A binder for this site on thymidine kinase from Photorhabdus laumondii subsp. laumondii faces a mixed chemical problem. It must cover hydrophobic side chains on strands and a helix, accommodate positively charged lysines and arginines, and meet the exposed backbone of a loop.

Target sequence: MAQLYFYYSAMNAGKSTSLLQSSYNYNERGMRTLVFTAEIDTRFENGKVNSRIGLSSDALLFSQQTDIGELIRNENKQAKVHCVLIDECHFLTKAQIEQICKVTDYDDIPVLCYGLRTDFRGELFSGSQYLLAWADKLVELKTICYCGRKANRVLRFDSEGAAIYDGEQVDIGGNEKYVSVCRKHYMEAINEARKNRKDSV

The starting design is an 88-residue helical minibinder: SSPAIEAENEAIFAEYQQYFRQANAIMEEGADLEALEALYEEFMAFYNEHIDDPDLDQDYRETFQAFKELFEFDLEITRFFEDLANGQ

Computed backbone of the complex, before any changes:
């Protein structure tokens, strides 16, 4: 029976990229996987829209208004959909998660959601609270630094790629990037950011 | 802990990093299931040799436990897609 999976972590551990690459590789073998990710509004950056749409022919964007259930059903009518992968699933609304539950239950299509459980302040994301309540399988993914050590710090980066360190509580409307790192690489990134600001004065 | 124990822990962690790098390389190269399963067996032999040692650094113990879960996730996902591709 098709199931709804919620794979969650405190921060992005790079596993959503691996899942996307795996689903793409299997699409090349005749399996049809639909991939969704959250729409990123970048129009404030010089009036241009930079999109992830070019990453995969099957990548679809969702916003809070997207009827994900209808999109999946329409795609499935054209050709069988074997699996749905939803990245950034913590941004889903309650209604969208209800739609996804109906996809697993009535359309017999497995849905794999990957995302965060809580925001930076420890509050549940809207989507995450309903996925925790309604998914058939819950899998916590631990985070590991790119060096292989346990990740126990979170780096935030602005849209320019500069690390945002403590004392700057900047929230750039979802343009921040978060990377879980070990203490060593956290300190290295913060020290480099401090040095660059000092040198730029 | 003693300097000898700390040196042994660093050697154990260096060996772990080889498994970490090899697993990442397999996933990046198309996630060959047979290669993943073989490496997992080697990692689990290493894991079982060290995980219950009271002298193992606690951060390294937690790292090995976390990596085991992520490796098992990679295996589960790879098997899931293989099953779908085979129509099973």
């Amino acid at each position: 029976m098709a199931q709804l999976y919620f794979y969650y972590s405190a921060m992005n551990a790079g596993k959503s990229t691996s899942l996307l690459q795996s689903s793409y590789n299997y699409n090349e073998r005749g399996m049809r996987t639909l991939v969704f990710t959250a729409e990123i509004d970048t129009r404030f950056e010089n009036g241009k829209v930079n999109s992830r749409i070019g990453l995969s022919s099957d990548a679809l964007l969702f916003s809070q208004q997207t009827d994900i259930g209808e999109l999946i059903r329409n795609e499935n009518k054209q050709a069988k959909v074997h699996c749905v992968l939803i990245d950034e699933c913590h941004f889903l609304t309650k209604a969208q998660i209800e739609q996804i539950c109906k996809v697993t239950d009535y359309d017999d299509i497995p849905v794999l959601c990957y995302g965060l459980r809580t925001d930076f302040r420890g509050e549940l994301f809207s989507g995450s609270q309903y996925l925790l309540a309604w998914a058939d399988k819950l899998v916590e993914l631990k985070t590991i630094c790119y060096c292989g050590r346990k990740a126990n710090r979170v780096l935030r980066f602005d849209s320019e790629g500069a690390a945002i360190y403590d004392g700057e509580q900047v929230d750039i409307g979802g343009n921040e990037k978060y990377v879980s790192v070990c203490r060593k690489h956290y300190m290295e990134a913060i020290n480099e950011a401090r040095k660059n600001r000092k040198d730029s004065v | 802990s003693s300097p000898a124990i700390e040196a042994e822990n660093e050697a154990i962690f260096a060996e772990y990093q080889q498994y970490f790098r090899q697993a990442n390389a397999i996933m990046e190269e198309g996630a060959d299931l047979e290669a993943l399963e073989a490496l997992y067996e080697e990692f689990m032999a290493f894991y079982n040799e060290h995980i219950d040692d009271p002298d193992l650094d606690q951060d390294y113990r937690e790292t090995f436990q976390a990596f085991k879960e992520l490796f098992e996730f990679d295996l589960e996902i790879t098997r899931f897609f293989e099953d779908l591709a085979n129509g099973q």

All structures and binding effects here are computed predictions, not laboratory measurements. Each design makes substitutions in the parent sequence, the best binder so far, which stays the same unless a replacement is stated.

## F73M

What does F73M do in binder helix 3, where phenylalanine rests against target Y7, K15, L19 and L141? Predicted affinity is about the same. Methionine keeps those partners and adds target V139, suggesting that a flexible hydrophobic chain can stand in for the ring.

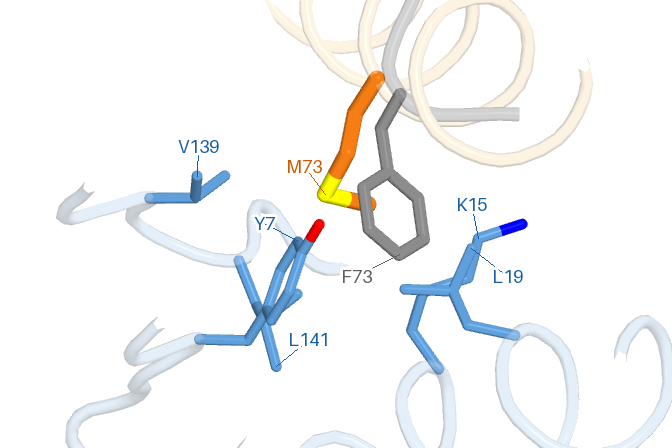
F73M, with the old side chain gray, the new one orange, and target Y7, K15, L19, V139 and L141 blue. The close-ups each come from a single predicted structure, whose polar contacts are dashed; a bond that most other predictions lack is treated as absent in the text.

## I77W

How does I77W fare, enlarging a helix 3 residue that touches target Y7 and L19? It comes out level in the prediction. Tryptophan adds target Y5 and L112 and hydrogen-bonds to Y7, but binder F80 loses target C83 and L112, which may cancel the gain.

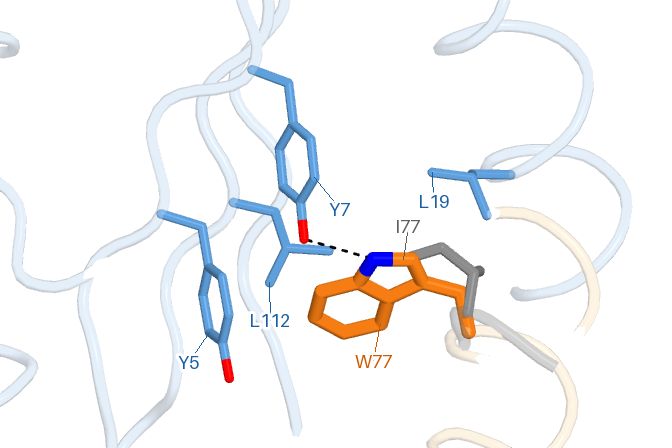
I77W beside target Y5, Y7, L19 and L112.

## E76L

What follows from E76L, at a helix 3 glutamate with no lasting target contact? Predicted affinity decreases. Leucine only grazes target Y7, while binder F81 and L84 lose target M31 and binder E82 loses its hydrogen bond to target Y26. Those losses may outweigh small gains elsewhere.

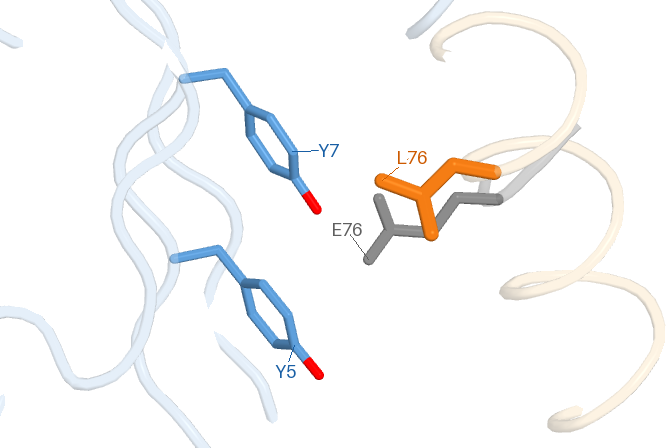
E76L near target Y5 and Y7.

## E82D

Binder E82, late in helix 3, hydrogen-bonds to target Y26 and forms a salt bridge with target R29, so what does E82D do? Little change in affinity is expected. The shorter aspartate keeps the salt bridge and Y26 packing, so the lost hydrogen bond appears dispensable.

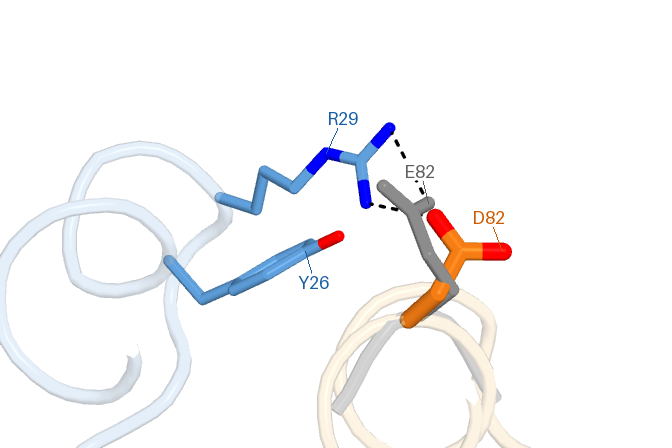
E82D with target Y26 and R29.

## A66I/D74A

What about A66I/D74A in helix 3, where alanine touches target K142 and aspartate pairs with target K15? Predicted binding holds steady. Isoleucine also reaches target I144 and K150, while the new alanine gives up the salt bridge. The substitutions may offset each other, or both may matter little.

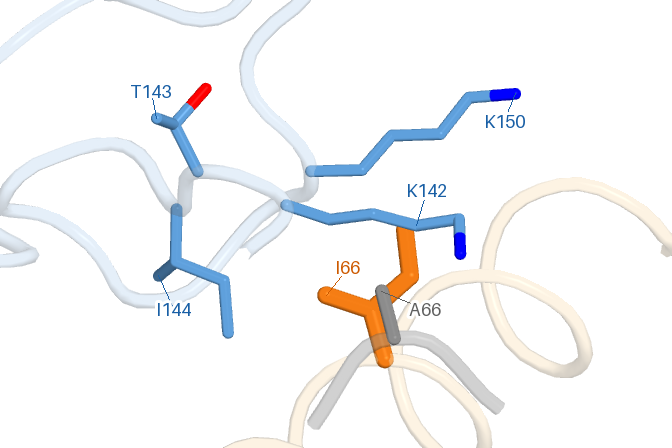
A66I among target K142, T143, I144 and K150.

## F20Q/Y60Q

How does F20Q/Y60Q fare, when F20 in binder helix 1 covers target I144 and Y146 through G148, and Y60 in binder helix 3 skims target R149? The prediction scarcely moves. Neither glutamine holds a contact, and binder F13 and Y16 lose theirs. A new salt bridge from binder D59 to target R149 may compensate.

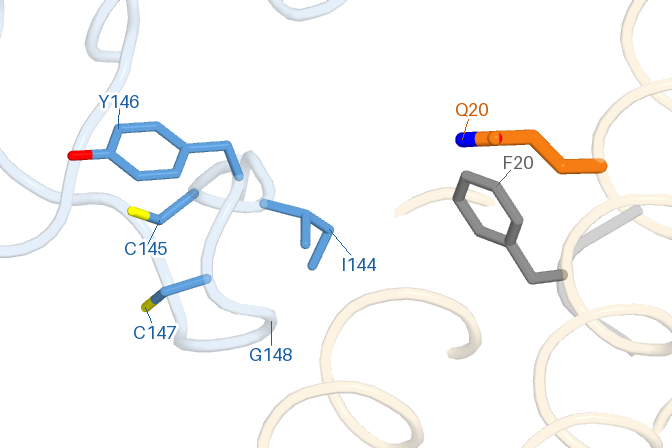
F20Q beside target residues I144 through G148.

## E69H

What does E69H bring to a helix 3 position lying against target K142? Expected affinity is essentially unchanged. Histidine hydrogen-bonds to the backbone of target E140 and K142, perhaps only repaying the cost of displacing water.

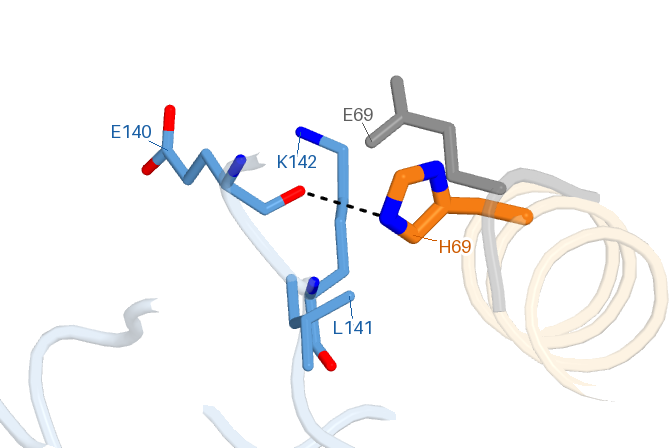
E69H with target E140, L141 and K142.

## E62Q/T63Y

What happens with E62Q/T63Y in helix 3, where glutamate forms a salt bridge with target K150, and threonine touches target R149 and hydrogen-bonds to the K150 backbone? Predicted affinity increases slightly, and this becomes the parent sequence. Glutamine merely brushes K150, while tyrosine lies against R149 and K150. Packing along their long side chains may repay the lost polar contacts, but neither substitution can be credited alone.

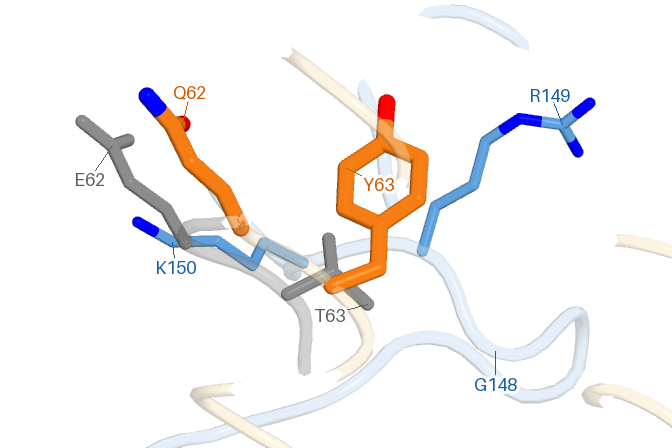
E62Q/T63Y beside target G148, R149 and K150.

## Q58E

Does Q58E matter, at a helix 3 position without a stable target partner? The design ties with the parent sequence in the prediction. Glutamate finds no partner either, probably being too distant to benefit from the target's positive charges.

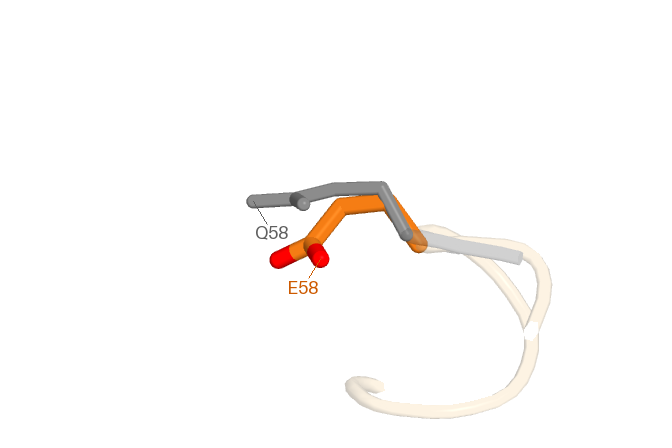
Q58E, with no target residue close enough to draw.

## Y63Q

What does Y63Q do to the ring lying against target R149 and K150? It is predicted to weaken binding. Glutamine touches both and hydrogen-bonds to the K150 backbone, but binder F67 loses target I144. That hydrogen bond alone seems insufficient to make a good fit.

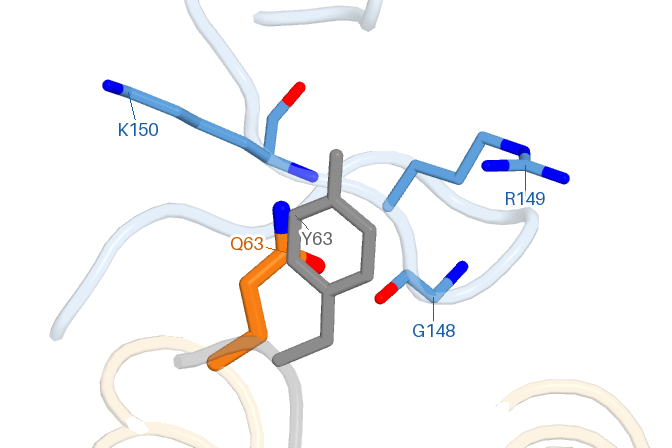
Y63Q with target G148, R149 and K150.

## M27S/Y63E

How does M27S/Y63E fare, replacing the same tyrosine and a helix 1 methionine that skims target S18, Q21, S22 and N25? It comes out behind in the prediction. The binder shifts: serine makes backbone hydrogen bonds with target Q21 and N25, glutamate holds no contact, and binder F13 and Y16 leave the target loop. Losing that grip may be the cause, though either substitution could be responsible.

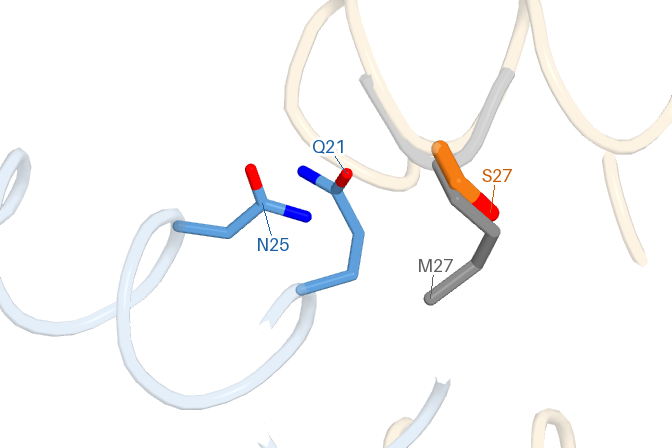
M27S near target Q21 and N25, with the old binder laid onto the new pose.

## I12V/D74S

What comes of I12V/D74S, when I12 in binder helix 1 has no regular target contact and D74 in this parent sequence only grazes target S18? Predicted affinity stays about level. Neither new residue engages the target, again suggesting that binder D74 is replaceable.

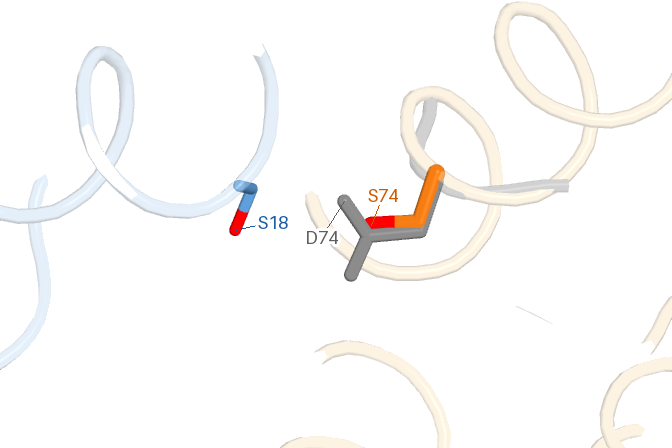
D74S near target S18.

## F73Y

What does F73Y do by adding a hydroxyl to the ring now touching target Y7 and L141? It is predicted to strengthen binding and joins E62Q/T63Y in the parent sequence. Tyrosine keeps both partners, adds target K15 and Y114, and hydrogen-bonds to Y114, while binder F81 gains target C83 and L85. Better seating of the helix may explain the gain, without the hydrogen bond necessarily being required.

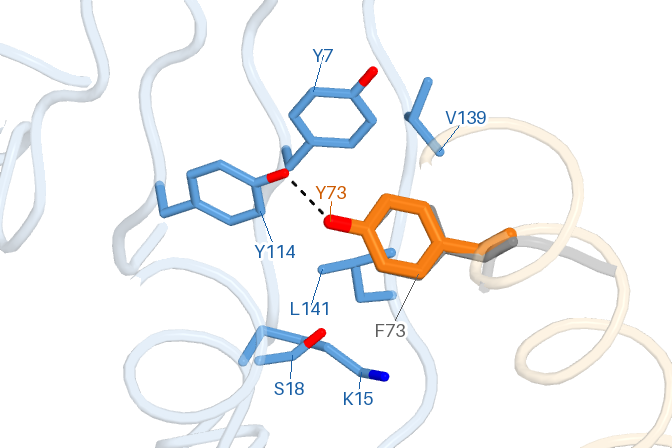
F73Y among target Y7, K15, S18, Y114, V139 and L141.

## Y16N

What about Y16N, at a helix 1 tyrosine that rests on target G148 and hydrogen-bonds to its backbone? Predicted affinity decreases sharply. The binder can no longer be placed reliably, so its contacts are unknown. Asparagine is plausibly too short to supply the same packing and hydrogen bond.

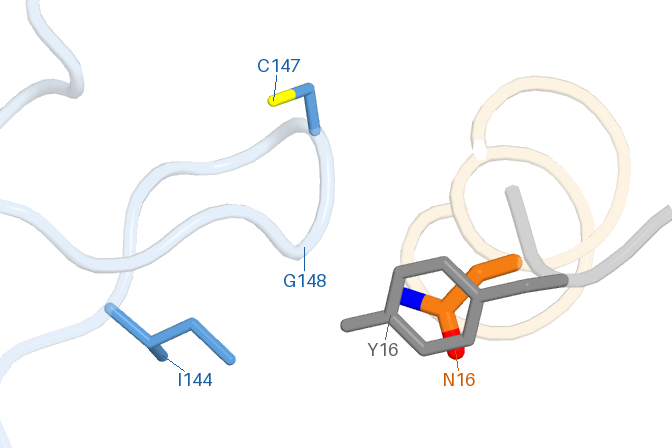
Y16N with target I144, C147 and G148.

## Q88A

Does Q88A matter, in the binder's terminal loop where glutamine has no settled target contact? Affinity is expected to stay much the same. Alanine touches target H82, apparently too peripheral a contact to count.

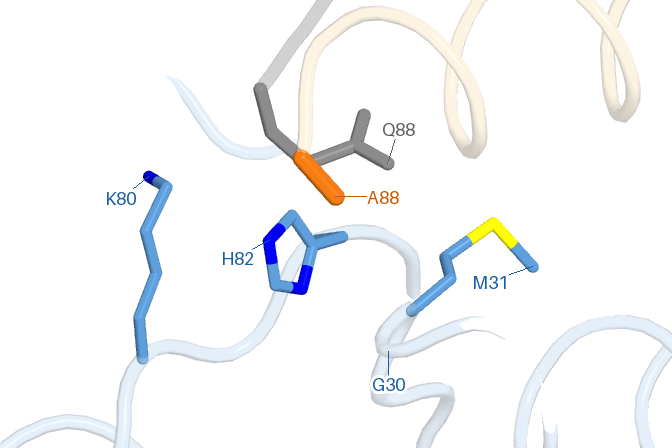
Q88A near target G30, M31, K80 and H82.

## T78M

How does T78M fare, at a helix 3 threonine that lightly brushes target Y26? It probably comes out behind in the prediction. Methionine settles against target S22 and Y26, but binder A66 and E69 lose target K142, so the added bulk may disturb packing farther along the helix.

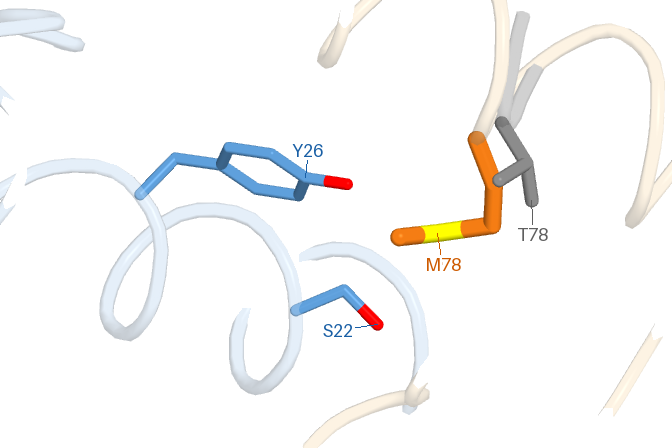
T78M beside target S22 and Y26.

## F20Y/Y73W

What follows from F20Y/Y73W, changing the ring over target I144 and Y146 through G148 and the tyrosine bonded to target Y114? The pair is expected to reduce affinity greatly. Binder Y20 keeps its packing and hydrogen-bonds to the target C145 backbone, while W73 gains target L19 but loses K15 and Y114. Tryptophan may be too bulky, although neither substitution is tested alone.

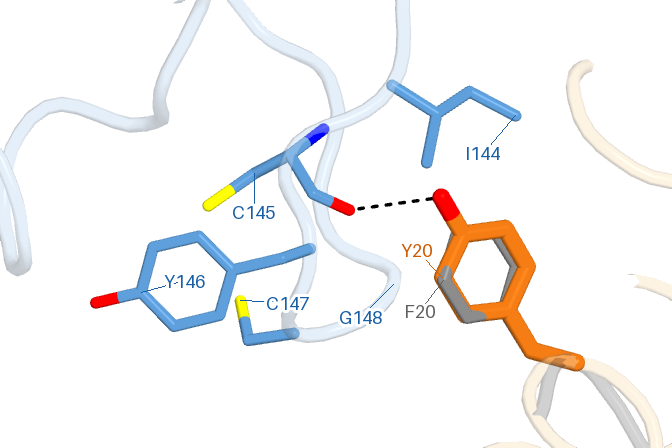
F20Y beside target residues I144 through G148.

## Y73I

What does Y73I do, given tyrosine's contacts with target Y7, K15, Y114 and L141? Predicted binding is about equal. Isoleucine touches target Y7, V139 and L141, so the Y114 hydrogen bond appears optional. New contacts elsewhere, including a salt bridge from binder E28 to target R52, may compensate.

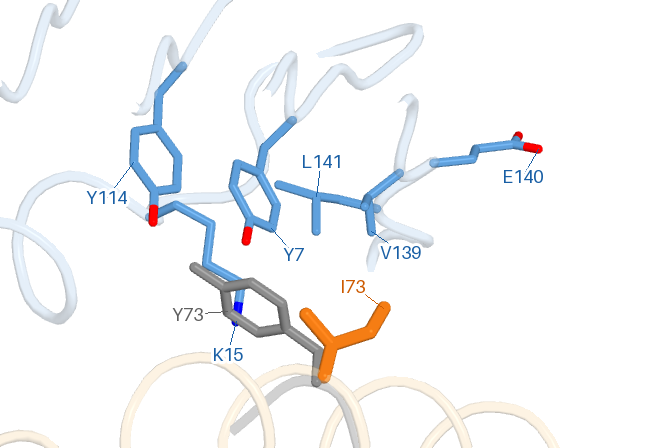
Y73I among target Y7, K15, Y114, V139, E140 and L141.

## Y63S

How does Y63S fare, shrinking the residue that lies against target R149 and K150? It comes out ahead in the prediction and enters the parent sequence. Serine touches R149 and hydrogen-bonds to the K150 backbone. Glutamine makes that bond too, so serine's advantage may be its compact fit against the loop, though the contacts do not distinguish it from the original threonine.

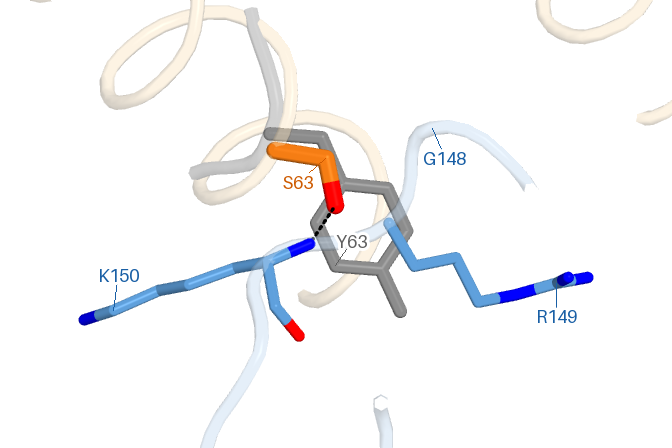
Y63S with target G148, R149 and K150.

## The resulting binder

The best design carries E62Q/T63S/F73Y relative to the start: SSPAIEAENEAIFAEYQQYFRQANAIMEEGADLEALEALYEEFMAFYNEHIDDPDLDQDYRQSFQAFKELFEYDLEITRFFEDLANGQ

It comes out far ahead of the starting design in the prediction, and its interface is modelled with confidence.

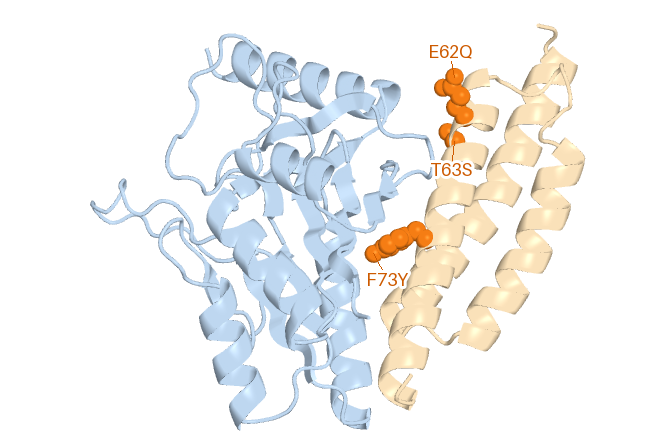
The final complex, with the target pale blue, the binder pale orange and the E62Q/T63S/F73Y side chains as orange spheres.

## What does this target want from a binder?

At the target loop, the predictions favor tyrosine at binder position 16, packing and hydrogen-bonding at target G148, and a small serine at binder position 63, bonded to the target K150 backbone. Binder F13, Q17, F20, A66, F67 and L70 surround these contacts, although F20 can be lost in one paired substitution without a predicted cost.

Over the target strands, they favor a largely hydrophobic face on binder helix 3. At position 73, tyrosine outperforms phenylalanine, and isoleucine does about as well as tyrosine. Binder I77, F80, F81 and L84 continue that face, and either acidic residue at 82 pairs with target R29.

The predictions disfavor Y16N, Y63Q, E76L and probably T78M, as well as the pairs M27S/Y63E and F20Y/Y73W. Extra contacts often bring no predicted gain, so each substitution is best judged together with what the rest of the interface gives up.